The target was an ABM domain-containing protein from Actinomycetes, and the sequence used may represent a single domain of it. The binding site spanned two helical regions, several neighbouring strands and a loop, with both hydrophobic and acidic side chains on offer.

Target sequence: MHMIMNRIDVPAEDAKAFEATFMESMRATLDGVPGLRRSSLLRPTEEGQPYVSTMEFDSRAGFVAWLRSDSFKAAHSDREAPGMNTSSAIEQYEEIGTITG

The binder was a nanobody (VHH) of 119 residues, with this starting sequence: EVQLLESGGGEVQPGGSLRLSCAASGFTFSNYAFSWYRQAPGKQREWVSHIQSSGDTLYAESVKGRFTISRDNAKNTLYLQMSSLRAEDTAVYYCARFVFRFFINEIVWGQGTLVTVKP

The two are predicted to dock like this:
């Protein structure tokens, strides 16, 4: 399993509008993405922690395929490369073990 | 180009009503979520209300039951109906378009319209 985490700094005054807008976008753009197992938005429980958006793919290849998909390209329009919204950090992980309860 | 233009601000007595409008251009209005924010002199900008592209609405506790957000997709216009106005509602009101996707986080702001509730 290949995990993507996007850490997003959201000012407190924007939190409700951010959560609603981000959840609506997730539902509109991530349904039916091949190889995407699960996506979540995590609210911080302590001051100073960012929001975390997660995407769990079957494999890194699935994530790379999504980055090249028409749905991803349409969502990112004709804009220049990333850097316009520098308040977020994107990280990738490989799952090396899991325990289900 | 993306533009948001607020109107409808003015002076009003306590207990009075105003309707704010936000005229949008340069994008497909129906595809986006919007908020109203306000900023009183010397204070931080405060979220007031939100409407999703679906039409679902959210309100700050301070305005629930007094303010109503709505949208008219045919006119590309966002509204805030304000009633039972109080002195603490005095502020510059802003409309905002929200775009949050996995790699894109953007808020587009209007210029603001002043609402003054006379003491």
């Amino acid at each position: 399993m290949h995990m993507i985490m996007n850490r997003i700094d959201v000012p407190a005054e924007d939190a409700k509008a951010f959560e609603a807008t981000f959840m609506e976008s997730m539902r509109a753009t991530l349904d039916g993405v091949p190889g995407l197992r699960r996506s979540s938005l995590l609210r911080p429980t302590e001051e100073g922690q960012p929001y975390v958006s997660t995407m769990e793919f079957d494999s890194r290849a699935g994530f790379v395929a999504w980055l090249r998909s028409d749905s991803f390209k349409a969502a990112h329009s004709d804009r220049e490369a990333p850097g316009m919204n520098t308040s977020s950090a994107i990280e990738q992980y490989e799952e090396i073990g899991t325990i289900t309860g | 180009e993306v533009q948001l233009l607020e109107s409808g601000g003015g002076e009003v007595q306590p207990g009075g009503s105003l309707r704010l409008s936000c005229a949008a251009s340069g994008f497909t209005f129906s595809n986006y979520a919007f908020s109203w924010y306000r900023q009183a002199p010397g204070k931080q900008r405060e979220w007031v209300s939100h409407i999703q592209s679906s039409g679902d609405t959210l309100y700050a506790e301070s305005v629930k039951g007094r303010f109503t957000i709505s949208r008219d997709n045919a006119k590309n216009t966002l509204y805030l109906q304000m009633s039972s106005l109080r002195a603490e509602d005095t502020a510059v009101y802003y409309c905002a378009r929200f775009v949050f996707r996995f790699f894109i986080n953007e808020i587009v702001w209007g210029q603001g319209t002043l609402v003054t509730v006379k003491p």

All structures and changes in binding described here were predicted by computation, and none was observed in an experiment. Residues are numbered sequentially along each chain, without an antibody numbering scheme.

In the starting complex, the nanobody met the target helix bearing Asp14, Ala17, Thr21 and Glu24 with framework residues Tyr37 and Trp47 and parts of all three complementarity-determining regions (CDRs). CDR3 also extended to the target's strands and second helical region through Phe102 and Phe103. Each candidate carried one mutation and was compared with the parent, the best design up to that point.

The mutation E106L, in CDR3, left predicted affinity essentially unchanged. The binder's Glu106 had only grazed Met84 and Asn85 in the target loop, whereas leucine rested against Met84. Leucine and methionine are compatible hydrophobic partners, but this pairing brought no evident advantage, and the starting design remained the parent.

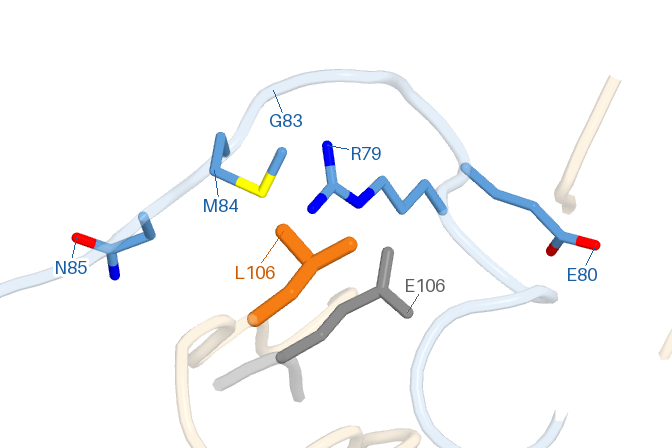
The E106L mutation, with the old side chain in gray, the new one in orange, and target residues including Glu80, Met84 and Asn85 in blue. Here and below, any dashes link polar atoms that lie close in one sampled model; only those that persist from model to model count as bonds in the text.

Q52L, in CDR2, was expected to enhance affinity. Glutamine had lain against target Ala20 and Glu24, and leucine kept both contacts while adding target Thr21. These residues lie close together on the helix, where their methyl and methylene groups can form a small nonpolar patch. Leucine probably covered that patch better than a polar amide could, and this candidate became the parent.

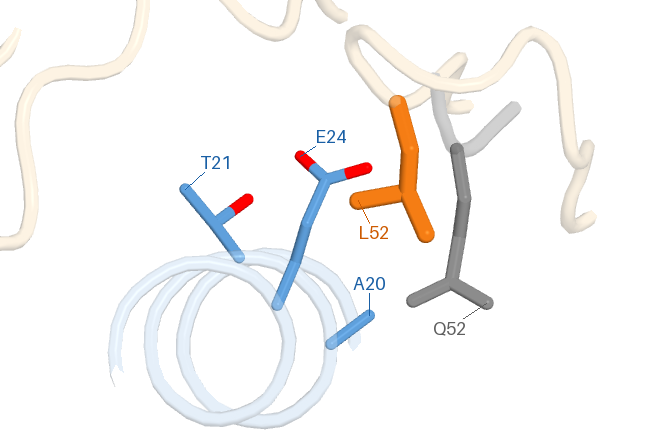
Q52L beside target residues Ala20, Thr21 and Glu24.

The candidate carrying F100S in CDR3 was superior by the score. The binder's Phe100 had contacted target Phe18, Thr21 and Phe22. Serine gave up Phe18, retained the other two, and had a backbone hydrogen bond to target Ser25, a bond also seen in the starting design. A large ring can touch many neighbours and still fit awkwardly, so its removal may have let the loop settle more comfortably. Ser100 was carried forward.

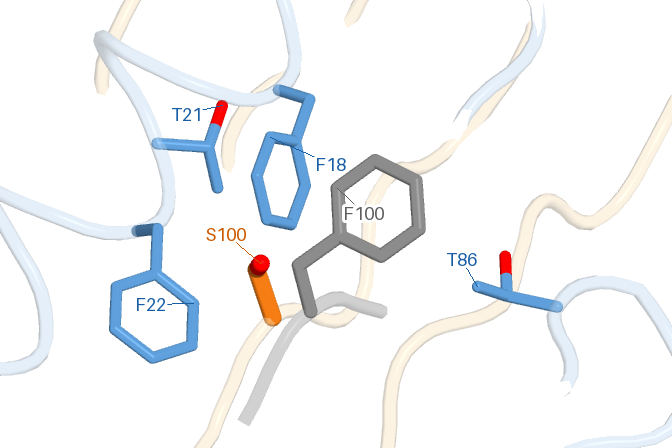
F100S with target Phe18, Thr21, Phe22 and Thr86.

S35G, in CDR1, was expected to reduce affinity sharply. The binder's Ser35 had made only marginal contact with target Ala17, yet the glycine variant could not be placed reliably on the target. So slight a contact did not explain the loss. Glycine removes the side chain and frees the backbone, which may have unsettled the nanobody's own binding surface. Serine was retained.

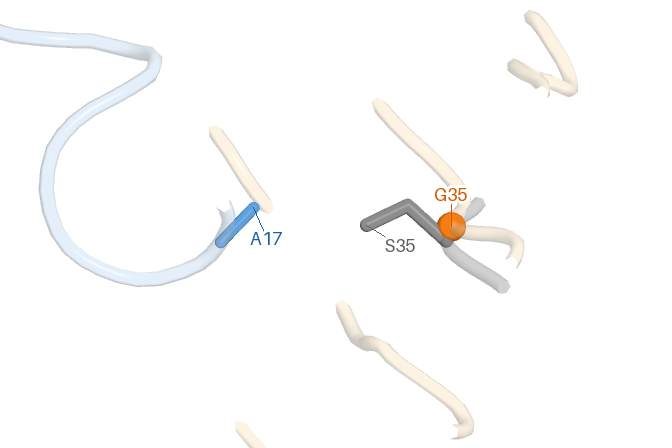
S35G and the target's Ala17.

With E106I, the design was about level with the parent by the score. Glutamate had skimmed the target loop between Arg79 and Asn85, while isoleucine settled against Glu80 and Met84 of that loop. Elsewhere, binder Phe103 gained contact with target His76, and binder Asn105 lost contact with target Ile8. These shifts may have offset one another, and the mutation was not kept.

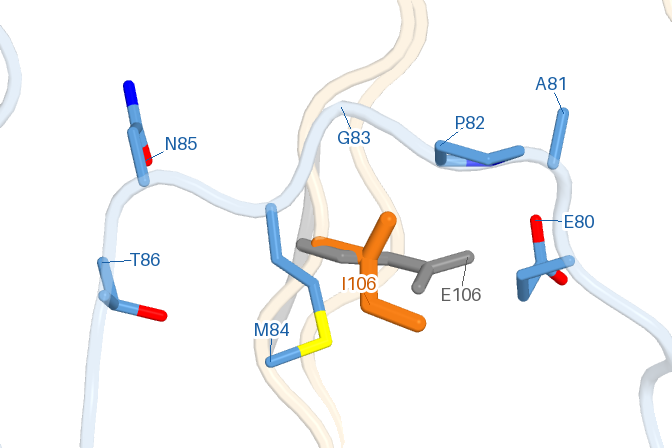
E106I alongside the target loop from Glu80 to Thr86.

No appreciable change in affinity was expected from S54L in CDR2. The binder's Ser54 had formed both a side-chain and a backbone hydrogen bond with target Glu24, and leucine preserved only the backbone bond. Binder Phe102 also lost contact with target Ala75. The serine hydroxyl therefore seemed dispensable, perhaps because water competes well for such bonds. The parent stayed as it was.

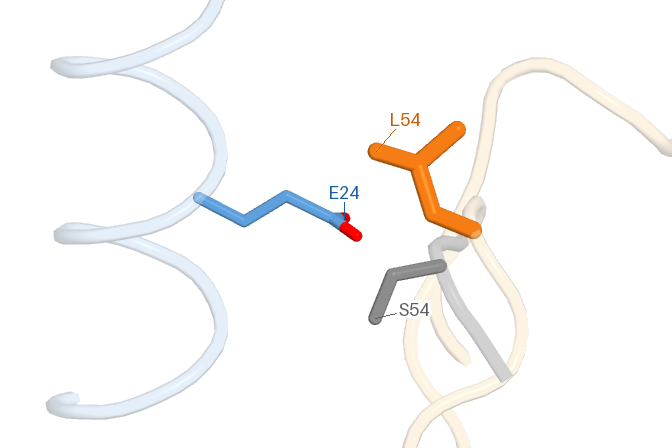
S54L next to target Glu24.

At the adjacent CDR2 position, S53V was expected to enhance affinity. The binder's Ser53 had also bonded to target Glu24 through both side chain and backbone. Valine kept the backbone bond and replaced the hydroxyl interaction with packing against the same residue. Glutamate has a nonpolar stem beneath its charged tip, and covering it may have been worth more than the lost bond. Val53 joined Leu52 and Ser100 in the parent.

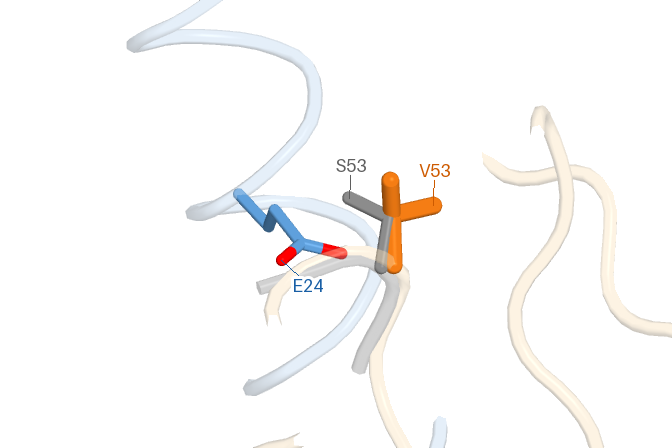
S53V with the target's Glu24.

E106Y gave a candidate that was superior by the score. In this parent, Glu106 had no persistent contact with the target, whereas tyrosine lay against target Glu80 and Met84. Other parts of CDR3 adjusted too: Phe102 reached target Thr54, Phe103 gained a backbone hydrogen bond to target His76, and Asn105 met target Phe18, although Ser100 lost target Phe22.

Removing a negative charge near target Glu80 was unlikely to be the whole explanation, since leucine and isoleucine had done so without benefit, albeit in earlier parents. The broad aromatic ring may have fitted the target loop better and helped position the rest of CDR3. This candidate became the parent.

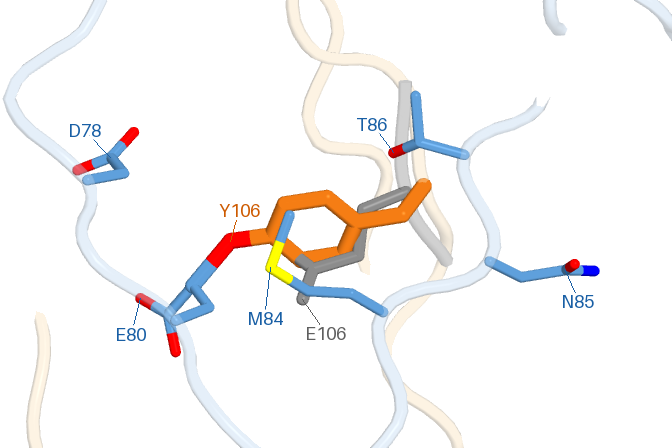
E106Y among target residues Asp78, Glu80, Met84, Asn85 and Thr86.

The CDR3 mutation I104M was neutral by the score. Isoleucine and methionine both contacted target His76, and binder Asn105 gained a contact with target Phe22. The position appeared to accept either a branched or a flexible hydrophobic side chain, and Ile104 was retained.

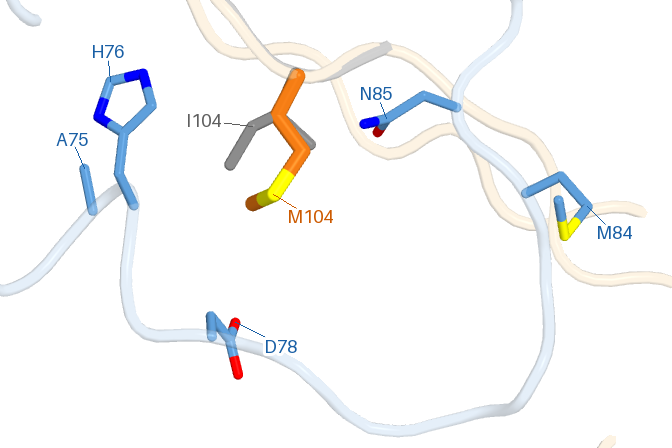
I104M with nearby target residues including Ala75, His76 and Asp78.

A33Q, in CDR1, was expected to reduce affinity. Alanine had sat against target Thr21, and glutamine maintained that contact while adding hydrogen bonds to target Glu24 and Ser25. However, binder Leu52 lost its contact with Thr21, and the salt bridge between binder Arg101 and target Asp78 disappeared. The longer side chain probably made its new bonds at the expense of a better overall fit, so the parent kept Ala33.

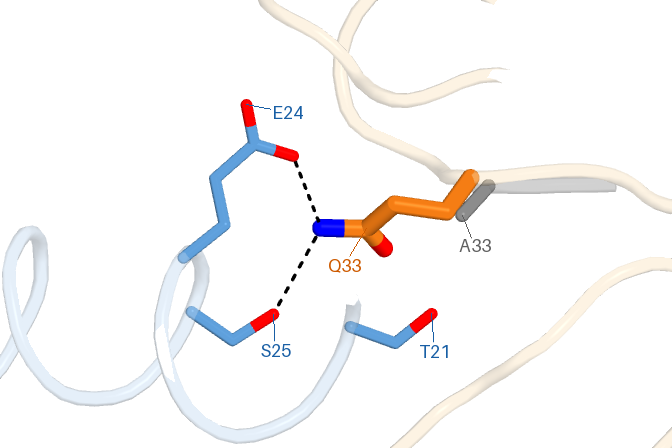
A33Q facing target Thr21, Glu24 and Ser25.

The L52K candidate was far inferior by the score. Lysine still reached target Ala20 and Glu24, but it lost leucine's contact with Thr21 and brought a positive charge close to target Arg27. The binder also lost contacts from Trp47 to target Ala17 and from Asn105 to target Ile8, along with the salt bridge made by its Arg101. Gains elsewhere, including a hydrogen bond from binder Tyr32 to target Glu80, did not compensate. Charge repulsion and poorer coverage of the nonpolar patch were plausible causes, and Leu52 stayed.

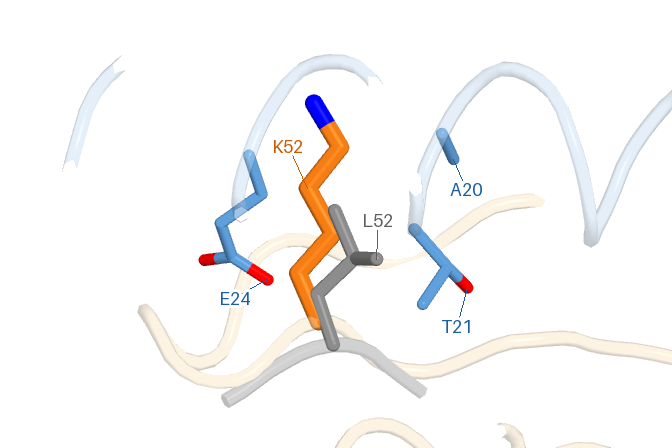
L52K opposite target Ala20, Thr21 and Glu24.

A reduction in affinity was expected from F98M in CDR3. Phenylalanine had covered target Ala17 and Phe18, whereas methionine contacted Ala17 and Thr21. Binder Ser100 picked up target Phe18 and Phe22, but binder Trp47 lost Ala17, and binder Asn105 lost its backbone hydrogen bond to target Thr86. The rigid ring may have supported this part of the interface in a way that a flexible chain could not. The mutation was discarded.

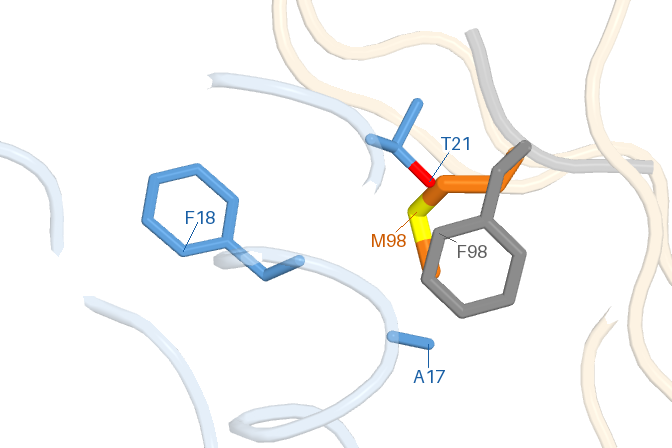
F98M with target Ala17, Phe18 and Thr21.

S100M made little difference by the score. Methionine preserved serine's contact with target Thr21 and the backbone bond to target Ser25, and it also reached target Phe18. Binder Phe98 gained Thr21, but binder Arg101 lost its salt bridge, and binder Asn105 lost its interactions with target Phe18 and Thr86. Since methionine was tolerated, the earlier gain from removing phenylalanine probably reflected the ring's shape or rigidity more than a need for a tiny residue. The parent retained serine.

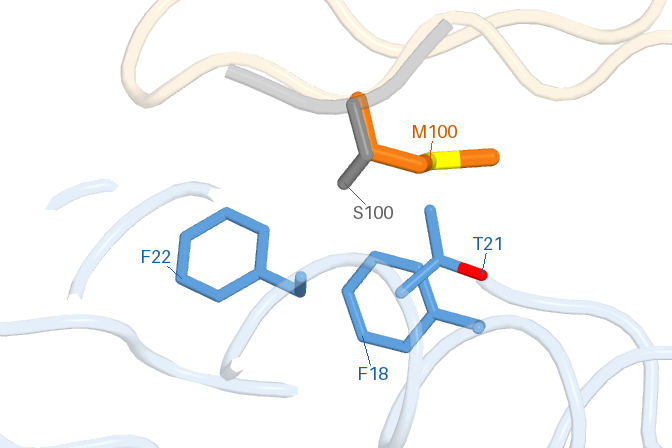
S100M near target Phe18, Thr21 and Phe22.

F103H, in CDR3, was expected to leave affinity about the same. Phenylalanine had occupied a largely hydrophobic pocket formed by target Phe63, Trp66, Leu67, Phe72, His76 and Ile90. Histidine kept only His76 and Ile90 from this group and added target Asn6. Among other shifts, binder Arg101 gained a salt bridge to target Glu80 and binder Ser100 met target Phe18 and Phe22, while hydrogen bonds to target Ser25 and Asp78 were lost. The contacts did not readily explain why leaving so much of the pocket cost so little. Phe103 remained.

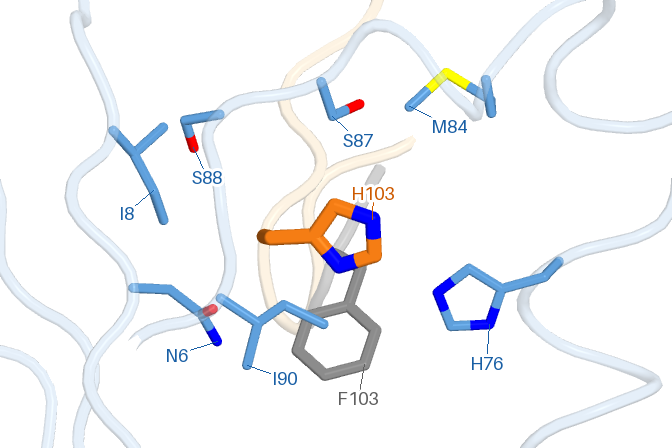
F103H with target residues including Asn6, His76, Ser88 and Ile90.

The F103W candidate was comparable to the parent by the score. Tryptophan kept most of phenylalanine's pocket contacts and the backbone bond to target His76, adding contact with target Asn6 and a backbone bond to target Ser88. Binder Phe102 lost target Thr54. The pocket apparently accommodated the larger ring without rewarding it, and the parent was unchanged.

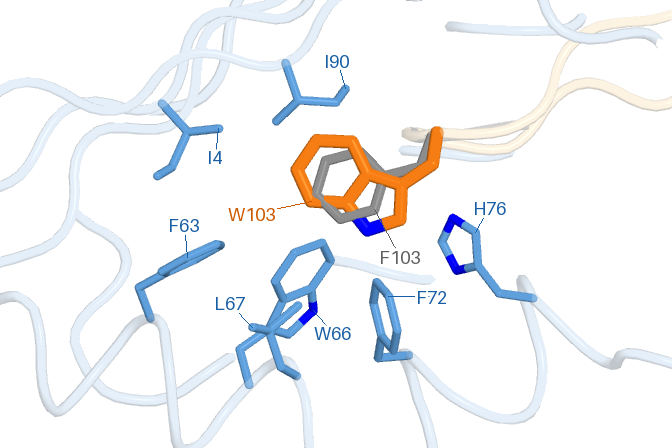
F103W amid target residues including Phe63, Trp66, Leu67, Phe72 and Ile90.

A large reduction in affinity was expected for S35M. In place of serine's light touch on target Ala17, no dependable binding arrangement emerged, so the new contacts could not be interpreted. Both removing and enlarging this side chain had now been strongly unfavourable, suggesting that serine's size or hydroxyl helped maintain the local structure of the nanobody. Ser35 was kept.

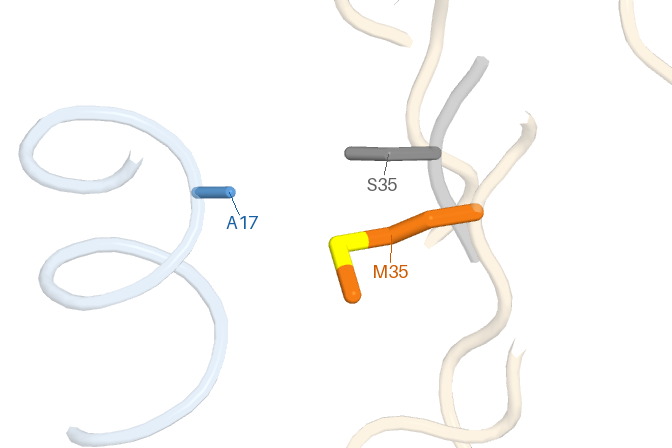
S35M shown with target Ala17.

Y32N, in CDR1, had no clear effect on predicted affinity. Tyrosine had rested against target Asp78 and formed a hydrogen bond with it, whereas asparagine made no lasting target contact. Binder Asn105 gained contact with target Phe22. The tyrosine interaction seemed either modest in value or easily compensated, and the mutation was not adopted.

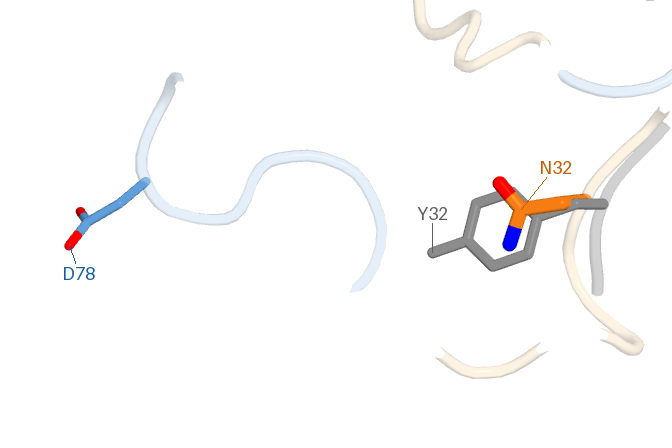
Y32N and target Asp78.

The best design overall combined Q52L, S53V, F100S and E106Y. It was far superior to the starting design by the score, and its interface was predicted with confidence.

Final sequence: EVQLLESGGGEVQPGGSLRLSCAASGFTFSNYAFSWYRQAPGKQREWVSHILVSGDTLYAESVKGRFTISRDNAKNTLYLQMSSLRAEDTAVYYCARFVSRFFINYIVWGQGTLVTVKP

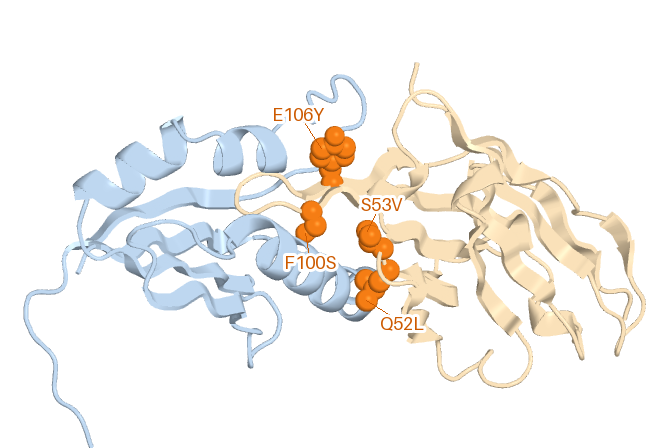
The whole final complex, with the target in pale blue, the binder in pale orange, and the side chains that differ from the start as orange spheres.

Along the target helix bearing Thr21 and Glu24, the predictions favoured close nonpolar packing from the binder: a small alanine at position 33, aliphatic side chains at 52 and 53, and an aromatic ring at 98. Hydrogen bonds from binder Tyr37, His50 and the CDR2 backbone accompanied that packing. At binder position 100, serine was preferred to phenylalanine, and methionine did about as well as serine.

Across the rest of the site, the favoured binder placed Phe102 against the target's strands, Phe103 in the hydrophobic pocket and Tyr106 against target Glu80 and Met84, while its Arg97 and Arg101 paired with the acidic loop. Phe102 and the arginines were never varied, so their importance rested on modelled contacts alone. Tyrosine was the only replacement that helped at 106, whereas binder positions 32, 54, 103 and 104 tolerated the alternatives tried. The predictions argued against a positive charge at 52, a long polar side chain at 33, loss of the ring at 98, and replacement of Ser35 with either glycine or a bulky methionine.